Engineer: A phenylalanine on a short helix, flanked by two more aromatic residues, marks this site on a DUF4426 domain-containing protein from a Chthoniobacterales bacterium.

Target: MKTQMISAGSALLFVATGLAAWLPAPGMADPSASPAPTAAKLVIEPSSSRLAGGTAKLAVNPLSRSGSNYVGDYRIKVIPYFFKNENGRLIIEVSEPKLQQMLEGGVTSFVGEAKANHSDLKHKITARATPAGRKSGALTFTVATDNGPLVFNTSYKIVPQ

Starting 87-residue minibinder: MSLDDLFDELMNEEYPDGSDEESYRRRTVRKLRRRGAPGQMTERQLRRNARRYDRQLREDGFSPEERELALEEFRRFYRRVKAELAA

Where do they meet?

Analyst: Binder M11, Y24 and F77 surround that phenylalanine, target F82. Binder F62 lies across target strand residues T55, K57, K77 and I79, and binder N12 and D60 make polar contacts with K77. All structures and binding outcomes here are computed predictions, not measurements.

Engineer: Does the binder swap E66->F improve binding?

Analyst: No, predicted binding worsens. E66, on helix 4, hydrogen-bonds to target T55 and rests against I79. A phenyl ring cannot make that bond, which may matter, but the variant has no reliable pose.

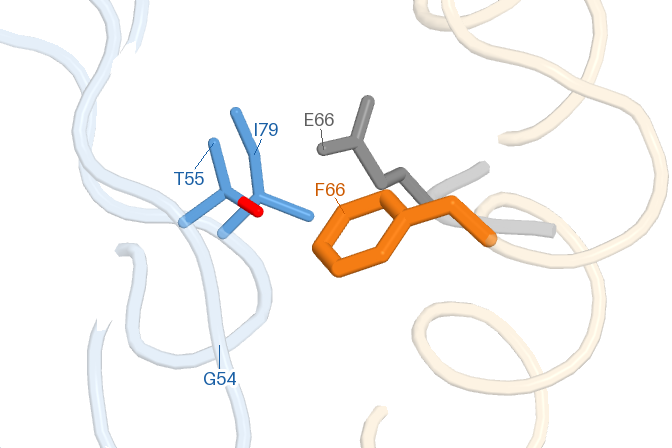
E66->F near target G54, T55 and I79, with the old side chain gray, the new orange and target residues blue. The close-ups each come from a single predicted structure, whose polar contacts are dashed; the description keeps to bonds found in a majority of the models.

Engineer: Would D60->E/L69->I/F77->H be a step backward?

Analyst: Yes, modelled binding worsens. Binder D60 forms a salt bridge with target K77, while binder L69 grazes target P80 and binder F77 meets target F82. The variant's placement is uncertain, and no single swap can be blamed.

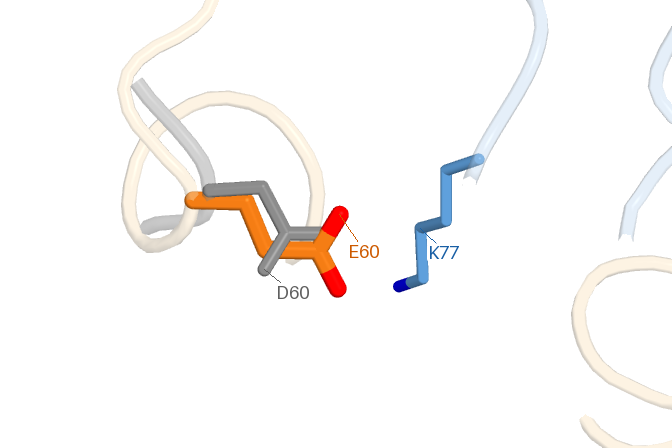
D60->E by target K77, with the variant overlaid on the earlier pose.

Engineer: What is expected of E21->Q against the best design so far?

Analyst: Likely comparable binding, so the starting design stays. Both side chains lean from helix 2 onto target F83, suggesting this contact needs no charge.

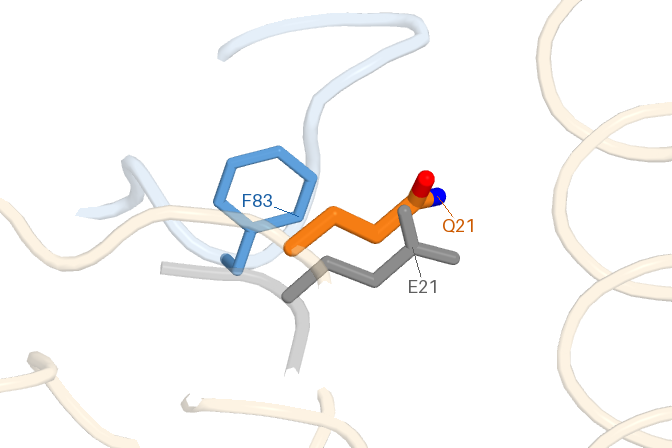
E21->Q beside target F83.

Engineer: Would D20->E strengthen the grip?

Analyst: Yes, the predicted grip strengthens, and E20 is kept. Either loop residue only brushes target F83, and binder L57 loses contact with target I79, so the contacts don't explain the gain.

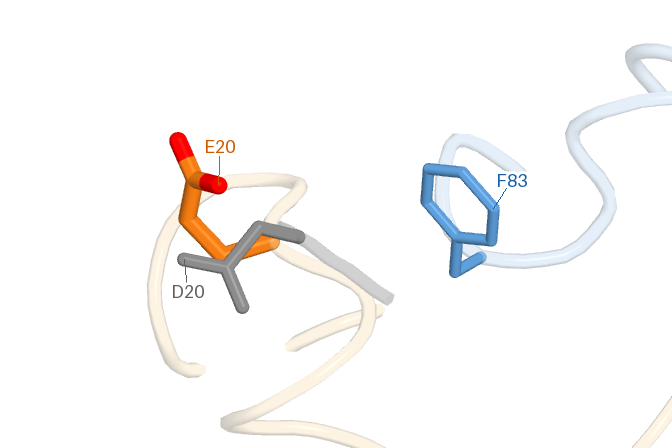
D20->E near target F83.

Engineer: Does D60->T/F62->S improve binding?

Analyst: No, it is predicted to be far worse, with no dependable pose. Threonine lacks the charge that pairs with target K77, and serine lacks the ring that covers the target strands. Either loss could be responsible.

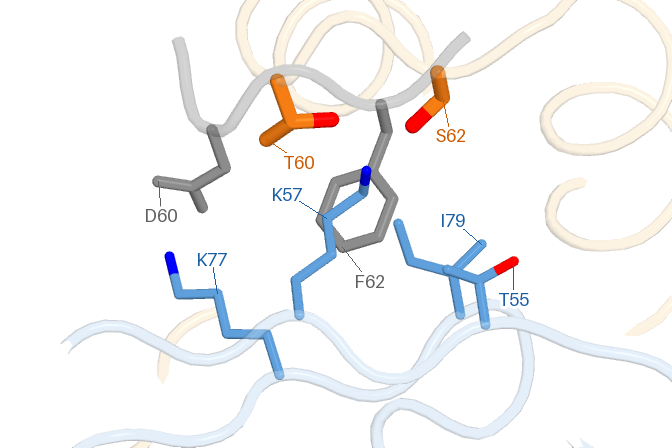
D60->T/F62->S with target T55, K57, K77 and I79.

Engineer: Would F62->M/F74->Y/F77->W set the binder back?

Analyst: Yes, computed binding falls sharply. The ring over the target strands goes, and two binder rings near target F82 grow. Crowding is possible, but there is no trustworthy pose to check.

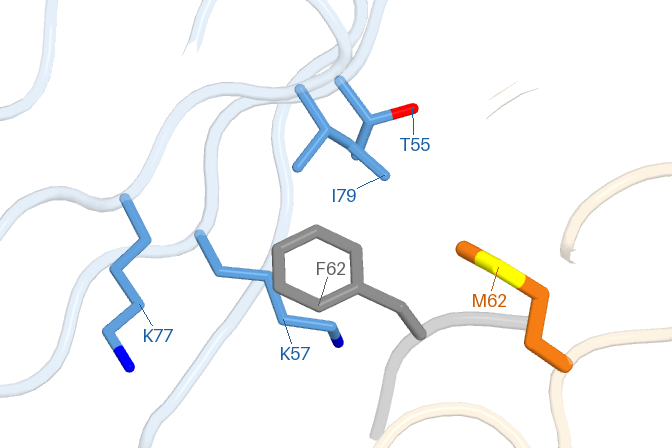
F62->M overlaid on the earlier pose, with target T55, K57, K77 and I79.

Engineer: Give me the outlook for F62->Y/L69->M/E73->R.

Analyst: Likely much impaired, with no settled placement. Binder F62 gains a hydroxyl, and both helix 4 residues by target P80 change, one reversing its charge. Every variant replacing F62 fares badly, though none changes it alone.

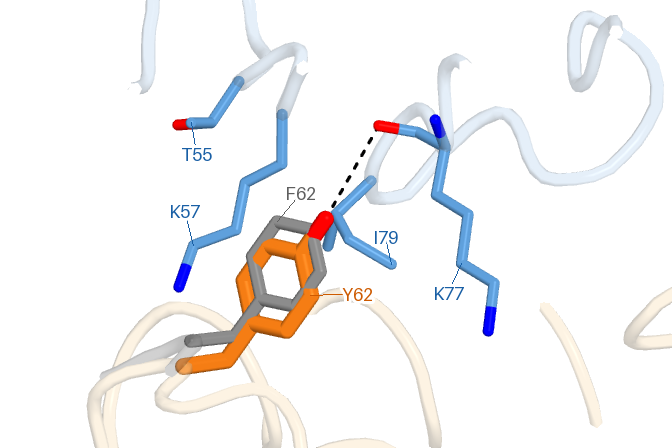
F62->Y against target T55, K57, K77 and I79.

Engineer: Would E73->F tighten the hold?

Analyst: Yes, modelled binding strengthens, and F73 carries forward. The glutamate rests only on target P80, whereas the ring reaches P80, Y81, F82 and F83. Binder Y53 and F74 also gain contact with target F82, and binder L69 with target P80. This proline and aromatic patch plausibly suits a nonpolar ring better than a carboxylate.

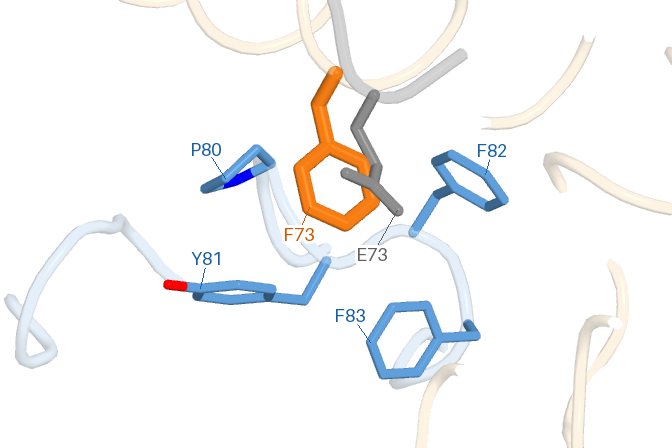
E73->F with target P80, Y81, F82 and F83.

Engineer: Does E21->D/A70->H help binding?

Analyst: No, the prediction is far worse, and the pose is unresolved. Binder A70 sits against target I79, where histidine may not fit. Aspartate also shortens the binder's reach toward target F83, so either swap could contribute.

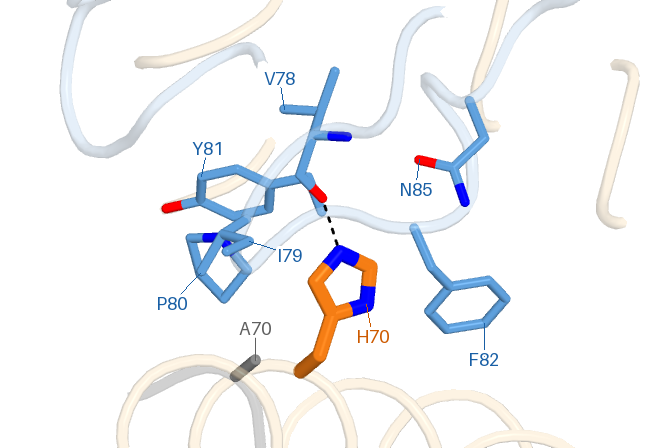
A70->H near target V78 through F82, and N85.

Engineer: Would Y15->S/Y24->T be a step backward?

Analyst: No, a predicted step forward, and both are kept. Binder loop residue Y15 only skims the target, whereas S15 nestles against target F83 and hydrogen-bonds to the backbones of F83 and N85. Binder T24 keeps the tyrosine's contact with target F83 but not F82. Binder L10 now meets F82, while binder Y53 and F74 leave it. Smaller side chains may let the loop approach, though neither swap is isolated.

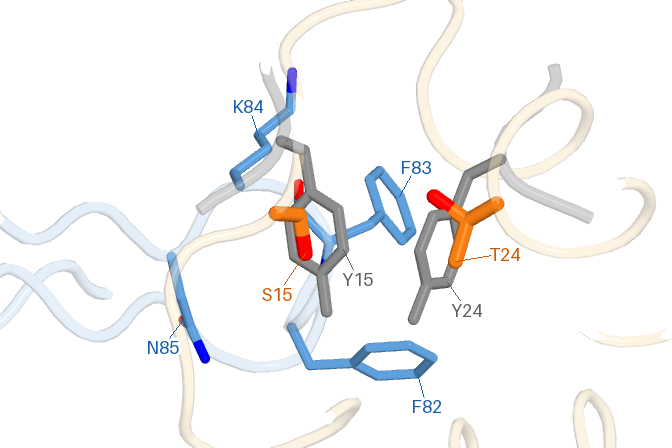
Y15->S/Y24->T beside target F82, F83, K84 and N85.

Engineer: How should L10->M/E21->M compare with the best design so far?

Analyst: Binding is likely impaired. Binder residue 10 moves from target F82 to Y81, residue 21 stays on target F83, and the pose shifts. Binder D17 gains a salt bridge to target K84, but binder M11 and N12 let go of target F82, N85 and K77. Those helix 1 losses may outweigh the gains.

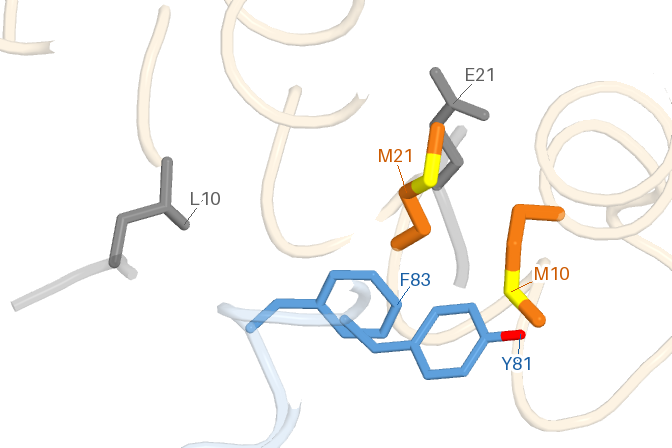
L10->M/E21->M by target Y81 and F83, with the old binder overlaid on the new pose.

Engineer: Would E13->S strengthen the grip?

Analyst: No, the computed grip weakens greatly. Binder E13 only grazes target N85 and N87, and serine still grazes N85. Despite gains elsewhere, binder S15 loses target F83 and binder E14 loses target A116, so the harm may come indirectly through that loop.

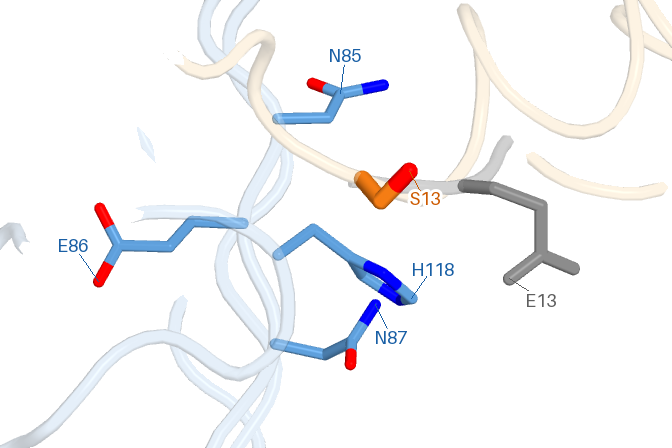
E13->S near target N85, E86, N87 and H118.

Engineer: Does N12->Q/E20->K/F77->K improve binding?

Analyst: No, expected binding is far worse, without a credible pose. The swaps lengthen a hydrogen-bond partner of target K77, put positive charge near target K84, and replace a ring on target F82 with lysine. Any could hurt.

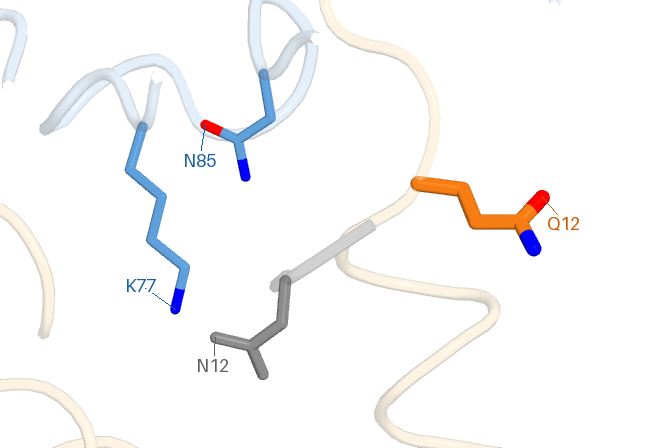
N12->Q overlaid on the earlier pose, with target K77 and N85.

Engineer: Would E14->G be a setback?

Analyst: No, the prediction is more like standing still, so E14 stays. It contacts target E86, N87 and A116 through H118, which glycine trades for a backbone hydrogen bond with target N85. Binder residues 12 and 15 gain backbone bonds to target N87 and F83 as other bonds break, so the changes may cancel.

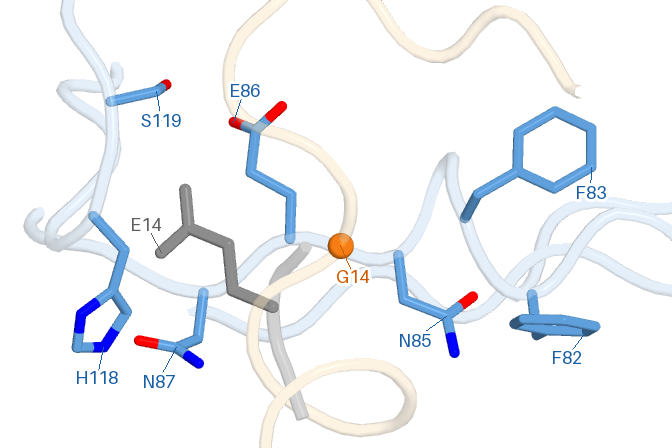
E14->G with target F82, F83, N85, E86, N87, H118 and S119.

Engineer: What is the forecast for L10->M/E13->R?

Analyst: Likely severely impaired. Neither new residue holds a steady contact, the pose moves, and binder M11 and N12 again lose their partners. Both M10 variants share that pattern, suggesting leucine suits target F82 better, but changing binder E13 alone also hurts.

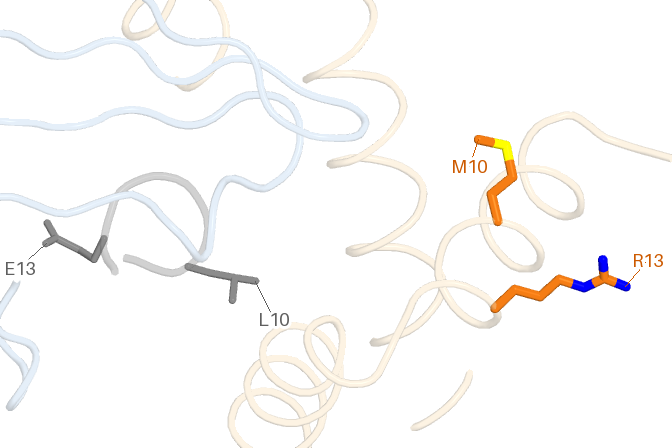
L10->M/E13->R, with the old binder overlaid on the new pose.

Engineer: Would N12->E/E14->G/S19->G firm up the grip?

Analyst: Yes, predicted binding strengthens, and all three are kept. Binder E12 turns a hydrogen bond with target K77 into a salt bridge, and its backbone bonds to target N87. Binder G14 pairs with the backbone of target N85. Binder residue 19, previously without a stable contact, bonds through its backbone to target K84. Since G14 alone is neutral, the gain probably needs at least one of its companions.

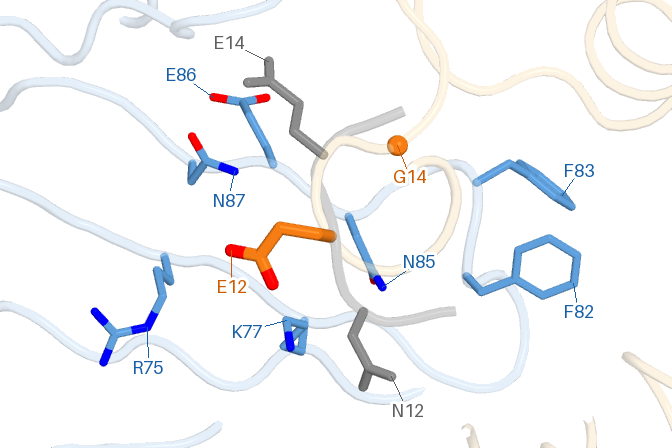
N12->E/E14->G with target R75, K77, F82, F83, N85, E86 and N87.

Engineer: Which design comes out best?

Analyst: The one carrying N12->E/E14->G/Y15->S/S19->G/D20->E/Y24->T/E73->F. It is predicted to bind far better than the start, with a confidently modelled interface.

Final design: MSLDDLFDELMEEGSPDGGEEESTRRRTVRKLRRRGAPGQMTERQLRRNARRYDRQLREDGFSPEERELALEFFRRFYRRVKAELAA

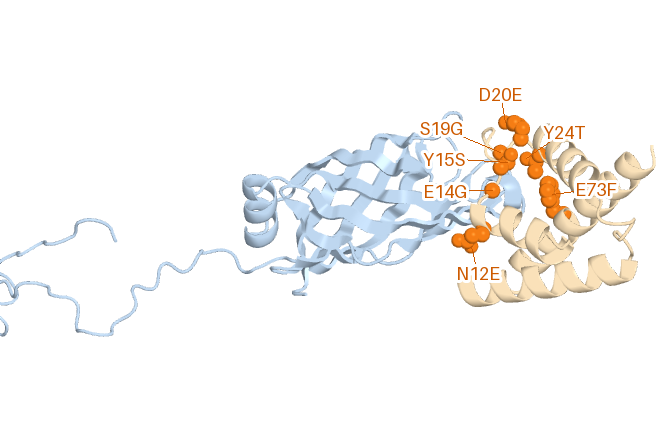
The final complex, with the target pale blue, the binder pale orange and side chains that differ from the start as orange spheres.

Engineer: What does this target want from a binder?

Analyst: The predictions favor nonpolar cover for target P80 through F83: a ring at binder position 73, with binder L10, M11, Y53, F74 and F77 around target F82. On the strands, they favor binder F62 over target K57, K77 and I79, small binder A70 beside I79, and acids at binder positions 12 and 60 paired with K77. Small binder loop residues at 14, 15 and 19 accompany backbone hydrogen bonds to target F83 through N85.

They disfavor E66->F and E13->S, even though E13 has little direct contact when swapped. On the weaker evidence of combined swaps, they also disfavor replacing binder F62 or F77, enlarging A70, or putting methionine at position 10.